# Fitting a minibinder to a strand surface of ketosteroid isomerase

Exposed β-strands pose an awkward chemical problem. Greasy side chains alternate with hydroxyls, amides and backbone groups, and a binder must cover the former without leaving the latter short of hydrogen bonds. This site on ketosteroid isomerase from Solitalea was such a surface, flanked by loops and a helix.

Target sequence: MSTASNKEIVNKVNALFAEGDTQTFLDYCSDNVKWGMVGSLALEGKEAIRKEMKSDEYPEPPHIVPNHVIADGDMVMSDGTLSMKKKDGTITNMAYCDVYQFADGKIVELTTYMVTLK

Starting binder, an 86-residue minibinder: SRPLSEFESAMQAFIAGGADVVTKKQEKKIKKASKAAFKELRKKYKDKKLNKYMDEFEKNLSKPELLIYYWQATMQEARKKEREAQ

Predicted starting complex, target first:
Amino acid sequence: MSTASNKEIVNKVNALFAEGDTQTFLDYCSDNVKWGMVGSLALEGKEAIRKEMKSDEYPEPPHIVPNHVIADGDMVMSDGTLSMKKKDGTITNMAYCDVYQFADGKIVELTTYMVTLK
Amino acid sequence: SRPLSEFESAMQAFIAGGADVVTKKQEKKIKKASKAAFKELRKKYKDKKLNKYMDEFEKNLSKPELLIYYWQATMQEARKKEREAQ
């Protein structure tokens, strides 16, 4: 799989997160995918990720605006901003940087650095 | 489009500058950029949900948290409409 193909997958994944399409995102992942949210939690495997991505507290998918997507080899980095809205109307705006590791056209690891905006 | 990309650049610059207070200078710049971008979006899509997000953005030019939220909601909805039209 080429660097260009990996970059296109991340562009698609950003749209999938914004649409709340968890299953299609997981289809791009390996069976043993890891998702580490640095300083927060670590998820291993598709079922752990699926459970974490479903939440009654957040009835809408996040609003996401990607800024950069840069690829080199089997690694892709994506930064941007996102917001989450709870049922009670509480808004949290964040800036993120996601680091994707690919193997054979599948995401094998995703590392997320995230800061809350005021 | 150029109005949309200029609007996005203005918002990214605001966020990079700390995003804690909207100064009068920033408000004027953001209002001008959004007006051009929103005119295009309203005409192109004529979409009730997208229009509501743009209306909320315009009401909250001096409130950083809501400004950022409605900018993101607007841009994401506009991108969704563009994908659906292809």

All structures and outcomes were computed, with each swap's effect inferred from a prediction of the interface rather than measured.

The binder initially lay with its fourth helix across target His63, Val65, Thr81, Ser83 and Asn93, while its first helix reached target Asn67 and Leu117. Each variant was built on the best design so far, called the parent. Swapped positions always belong to the binder.

## 1. Glu8→Gln/Lys25→Ala/Leu66→Glu

Predicted binding for this triple swap seemed stronger than for the starting design. On helix 1, Glu8 had made no steady contact, whereas Gln8 hydrogen-bonded to target Asn67 and the backbone of target Pro66. An amide can donate hydrogen bonds, which a carboxylate cannot. Position 25 stayed off the interface, and position 66 only grazed target Ile91. Gln8 was the likeliest contributor, though it was not isolated, and all three swaps entered the parent.

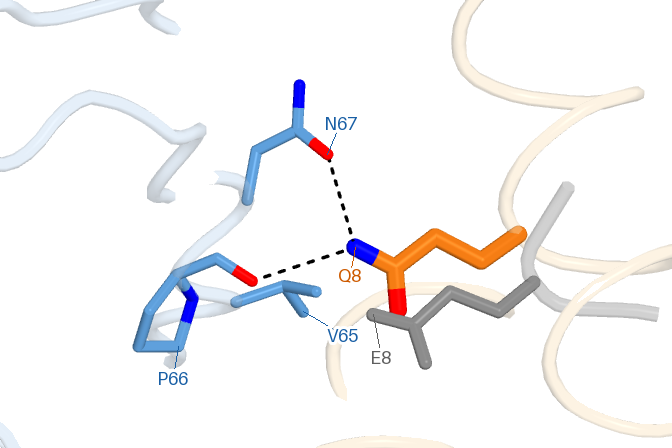
Glu8→Gln beside target Val65, Pro66 and Asn67, with the old side chain gray, the new one orange and target residues blue. Each close-up shows one of several predicted models, with close polar atoms joined by dashes; the text follows the consensus of the predictions, so the two can differ.

## 2. Glu65→Met/Ile68→Glu/Arg79→Tyr

The computed takeaway for these helix 4 swaps was that binding deteriorated. Each new residue kept its predecessor's partners: target Ile91 and Asn93 for position 65, Asn93 for 68, and faintly Val65 and Pro66 for 79. Elsewhere, binder Ile15 lost target Leu117, and binder Gln72 traded a hydrogen bond to target Asn93 for one to Ser83. Partly burying a charge at 68 may have been costly, but no single swap could be blamed. The parent stayed.

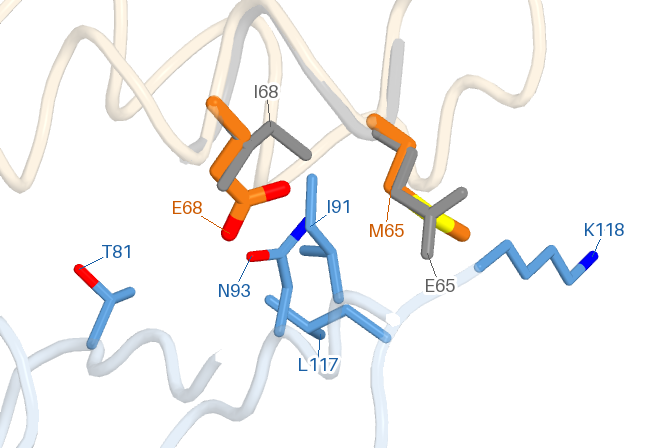
Glu65→Met and Ile68→Glu near target Ile91, Asn93 and Leu117.

## 3. Ile15→Arg

When Ile15→Arg was evaluated, the predicted effect was strongly unfavorable. Ile15, on helix 1, had rested against target Leu117; with arginine, the model could no longer place the binder reliably. A long, charged side chain probably suited this hydrophobic contact poorly, and isoleucine was retained.

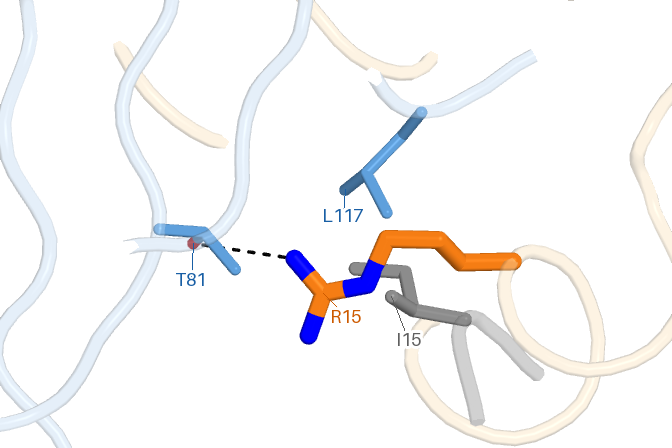
Ile15→Arg with target Thr81 and Leu117.

## 4. Tyr69→Ile

Relative to the parent, Tyr69→Ile made the modelled interaction far weaker. From helix 4, the tyrosine had spanned target His63, Ser83, Lys85 and Ile91. The variant had no dependable docking arrangement, perhaps because short, β-branched isoleucine lacked the reach to cover that patch. It was discarded.

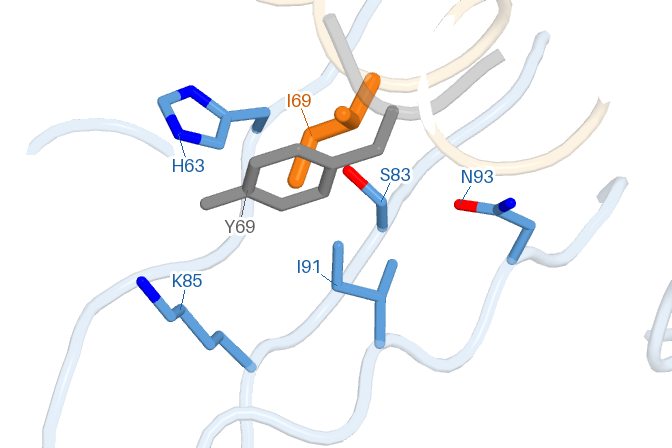
Tyr69→Ile among target His63, Ser83, Lys85 and Ile91.

## 5. Gln8→Phe

After Gln8→Phe, the binder was expected to hold on about as tightly as the parent. The ring gave up glutamine's hydrogen bonds and instead lay against target Val65 and Asn67, while binder Gln12 slipped off that asparagine. Nonpolar packing apparently offset the polar losses. Without a gain, Gln8 stayed.

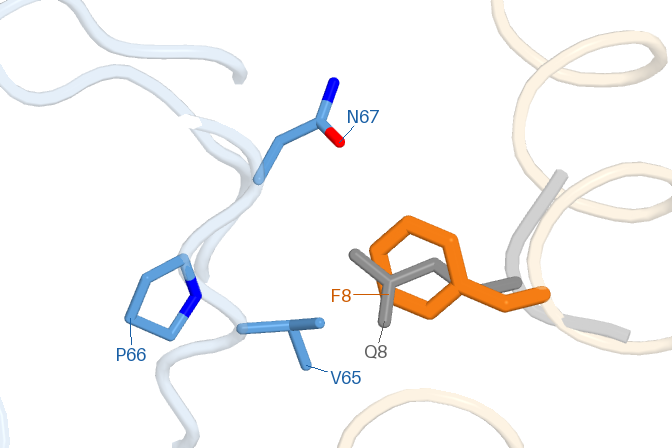
Gln8→Phe beside target Val65, Pro66 and Asn67.

## 6. Gln12→Tyr

Predicted binding for Gln12→Tyr seemed level with the parent. Gln12, a helical turn from position 8, had simply leaned on target Asn67. Tyrosine also reached target Gly80 and Thr81, and hydrogen-bonded to Thr81 and the backbone of target Val65. The contacts did not explain why this richer network brought no benefit, and the swap was not adopted.

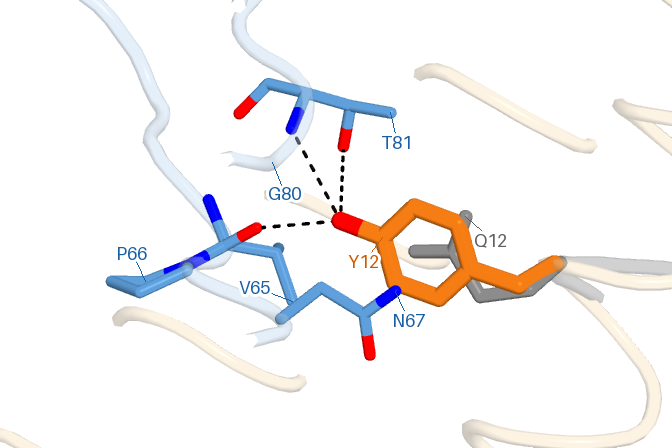
Gln12→Tyr with target Val65, Asn67, Gly80 and Thr81.

## 7. Asp20→Glu/Ala73→Tyr/Arg83→Met

Here the modelled takeaway was that binding deteriorated sharply, and no trustworthy complex emerged. In the parent, loop residue Asp20 had only brushed target Lys118, Ala73 had sat against target His63, and Arg83 had formed a salt bridge with target Glu19. Crowding by tyrosine and loss of the charge pair were both plausible causes. None of the swaps was kept.

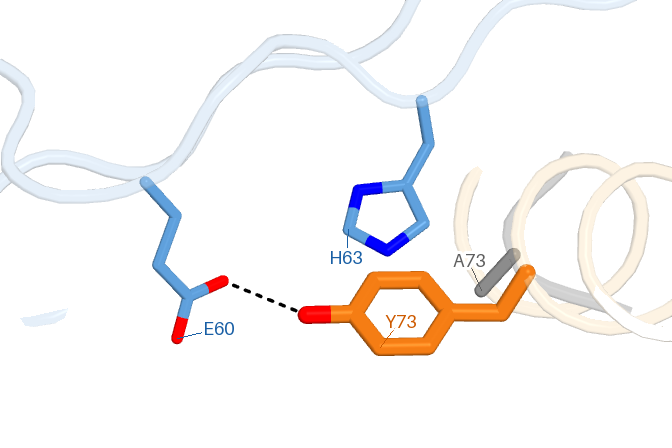
Ala73→Tyr near target Glu60 and His63.

## 8. Gln12→Glu

The computed verdict on Gln12→Glu was unfavorable. Glutamate has nearly the shape of glutamine, yet it made only marginal contact with target Asn67, and binder Gln72 again lost its hydrogen bond to target Asn93. Since neutral tyrosine had been tolerated, the negative charge was the likely problem. Gln12 remained.

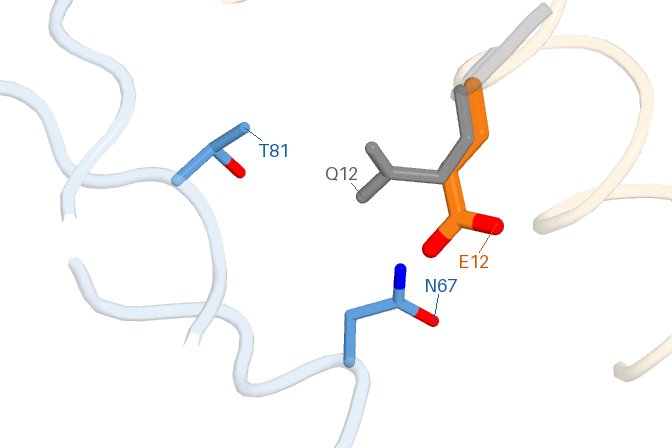
Gln12→Glu beside target Asn67 and Thr81.

## 9. Gln72→Asn

Relative to the parent, Gln72→Asn made the predicted interaction stronger. This helix 4 residue faced the middle of the site, where glutamine had hydrogen-bonded to target Thr81, Asn93 and the Leu82 backbone. Asparagine, one methylene shorter, bridged the hydroxyls of target Thr81 and Ser83 and touched target His63 and Val65. Binder Tyr70, Trp71 and Arg79 also gained contacts, suggesting that the shorter amide let the helix settle better. Asn72 was carried forward.

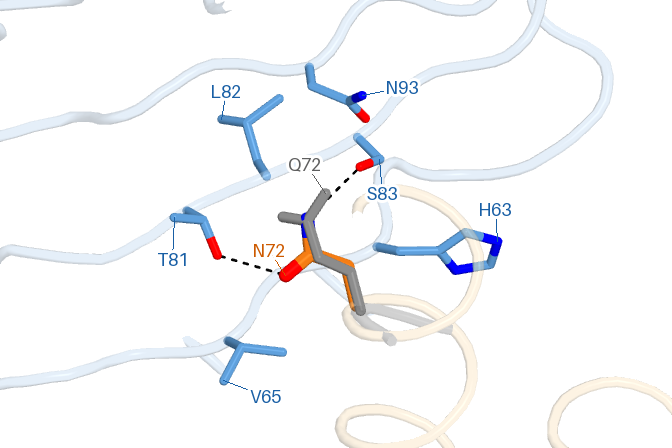
Gln72→Asn among target His63, Val65, Thr81, Leu82, Ser83 and Asn93.

## 10. Ala73→Leu/Gln76→Ile

After this pair of helix 4 swaps, the binder was predicted to hold on far more loosely than the parent. Leu73 still met target His63. Ile76 touched target His63, Ile64 and Val65, but could not replace glutamine's hydrogen bonds to His63 and the Ile64 backbone. Binder Tyr69 and Tyr70 lost hydrogen bonds too. Unsatisfied polar groups, extra bulk at 73, or both may have been responsible, and the parent stood.

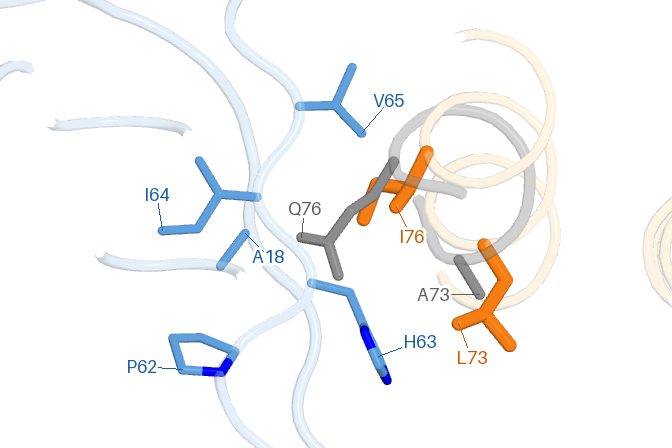
Ala73→Leu and Gln76→Ile around target His63, Ile64 and Val65.

## 11. Trp71→Tyr

Modelled binding for Trp71→Tyr seemed stronger than for the parent. The tryptophan on helix 4 had pressed against target Val65 and Thr81, which the smaller tyrosine only skimmed. Meanwhile, binder Gln12 gained a hydrogen bond to target Asn67. Trimming the ring may have eased the fit of helix 1, although the contacts offered only a partial explanation. Tyr71 joined the parent.

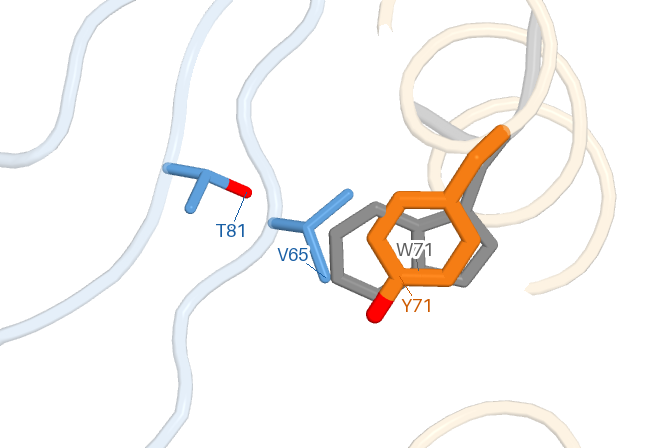
Trp71→Tyr beside target Val65 and Thr81.

## 12. Asn72→Val/Gln76→Ala/Arg79→Gln

The takeaway from this prediction was that binding deteriorated. Val72 still filled the center but could not hydrogen-bond to target Thr81 or Ser83. Ala76 kept only a nonpolar contact with target His63, and Gln79 lost arginine's hydrogen bond to the target Pro66 backbone. Binder Gln8 and Gln12 also stopped hydrogen-bonding to target Asn67. The combined loss of polar pairing probably mattered, and the variant was dropped.

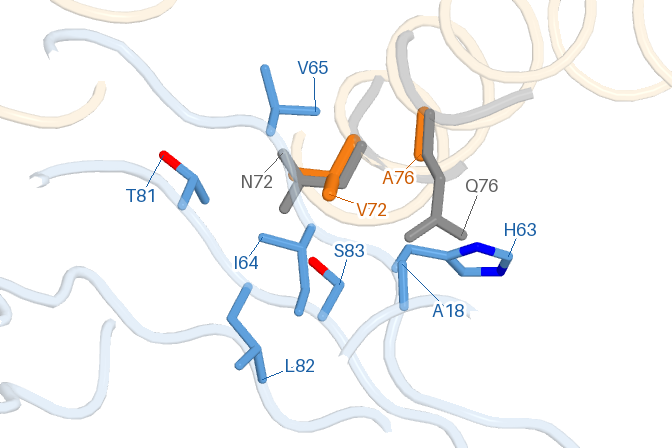
Asn72→Val and Gln76→Ala over target His63, Ile64, Val65, Thr81 and Ser83.

## 13. Tyr69→Met/Gln76→Asn

On evaluation, the predicted effect of this pair was favorable. Flexible Met69 still reached target Ser83 and Ile91, though it lost tyrosine's contacts with target His63 and Lys85. Asn76 gave up target Ala18 and a hydrogen bond to His63, but kept the bond to the target Ile64 backbone. Binder Ile68 now reached target Leu117, and binder Asn72 bonded to the target Leu82 backbone, hinting at closer seating. Both swaps were kept, their separate contributions unresolved by this variant.

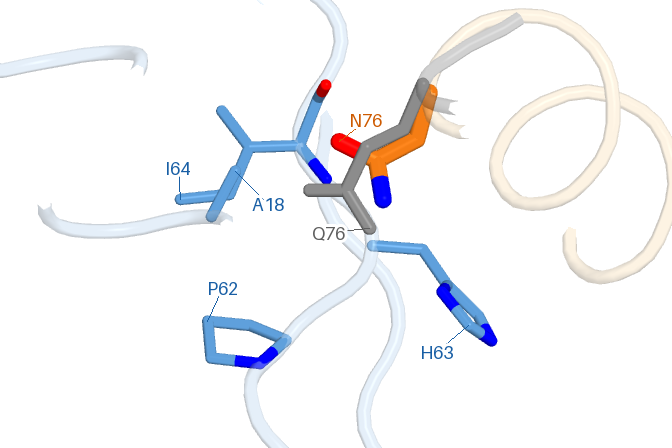
Gln76→Asn near target Ala18, Pro62, His63 and Ile64.

## 14. Glu66→Lys/Asn72→Val

Relative to the parent, these swaps made the computed interaction far weaker. The binder docked differently: Val72 lay against target Val99, Thr111 and Tyr113, and Lys66 lost glutamate's faint contact with target Ile91. Removing the central amide may have loosened the original arrangement. However, Val72 had stayed in place in variant 12, so the charge reversal or the altered background could also have mattered. Neither swap was retained.

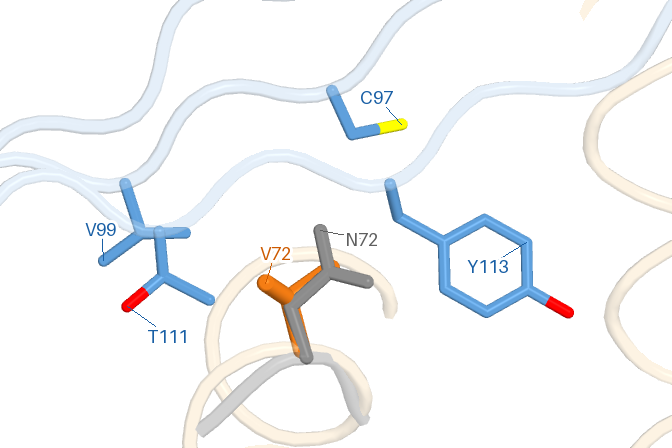
Asn72→Val with target Val99, Thr111 and Tyr113, the old binder laid onto the new pose.

## 15. Met69→Tyr

After Met69→Tyr, the binder was expected to hold on more tightly than the parent. Methionine had covered only target Ser83 and Ile91; the restored tyrosine also reached target Lys85 and hydrogen-bonded to target His63. This variant became the parent. It differed from variant 11 only by Gln76→Asn, which implied that asparagine had driven the predicted gain in variant 13, despite the methionine.

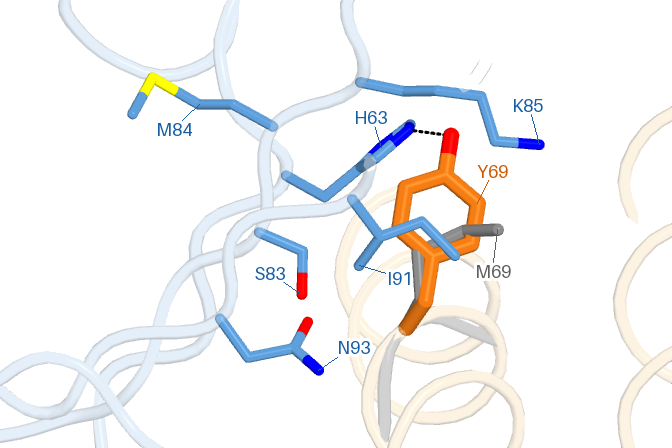
Met69→Tyr among target His63, Ser83, Lys85 and Ile91.

## 16. Gln8→Glu/Asn76→Gln

Predicted binding for this double reversion seemed far weaker than for the parent. Glu8 lost the hydrogen bonds to target Pro66 and Asn67. Gln76 bonded to target His63 and the Pro62 backbone instead of the Ile64 backbone, while binder Asn72 lost its contact with target Leu82. The longer amide may have shifted the helix, but both swaps could have contributed. The parent was unchanged.

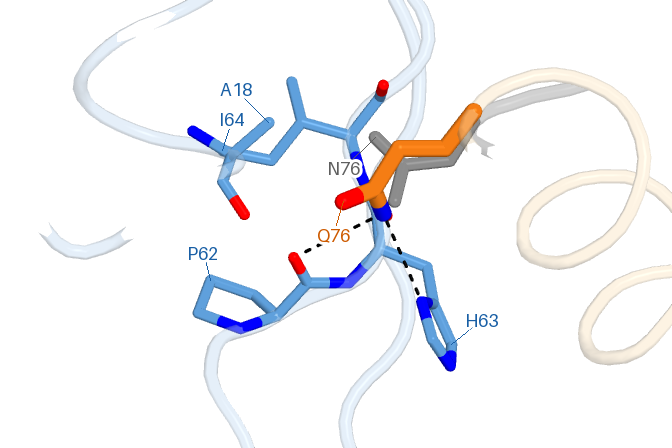
Asn76→Gln near target Ala18, Pro62, His63 and Ile64.

## What the predictions favor at this site

The best design was variant 15, carrying Glu8→Gln/Lys25→Ala/Leu66→Glu/Trp71→Tyr/Gln72→Asn/Gln76→Asn. Its interface was confidently modelled, and its predicted binding was far better than at the start.

Final sequence: SRPLSEFQSAMQAFIAGGADVVTKAQEKKIKKASKAAFKELRKKYKDKKLNKYMDEFEKNLSKPEELIYYYNATMNEARKKEREAQ

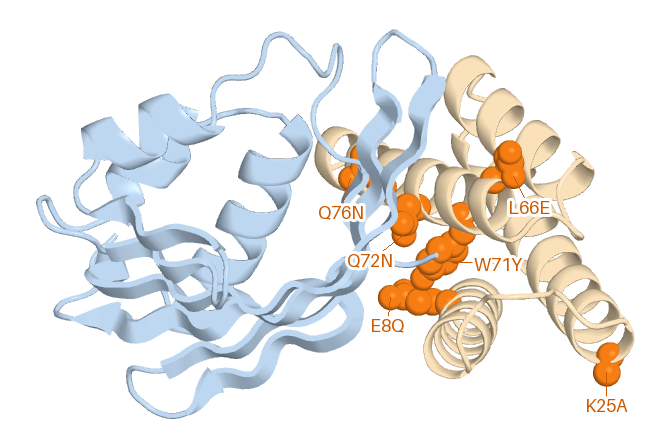
The final complex, with the target pale blue, the binder pale orange and side chains that differ from the start as orange spheres.

The predictions favored short amides at the center of helix 4: Asn72 for the hydroxyls of target Thr81 and Ser83, and Asn76 for the target Ile64 backbone. Tyrosine was preferred at binder position 69, where it covered target His63, Ser83, Lys85 and Ile91, and it was also preferred to tryptophan at 71. On helix 1, neutral residues at 8 and 12 suited target Asn67, and hydrophobic Ile15 suited target Leu117.

The predictions argued against arginine at binder position 15, glutamate at 12 and isoleucine at 69. With less certainty, because these swaps came in combinations, they also disfavored glutamate at 8 or 68, bulk at 73, nonpolar residues at 72 or 76, and losing the salt bridge from binder Arg83 to target Glu19.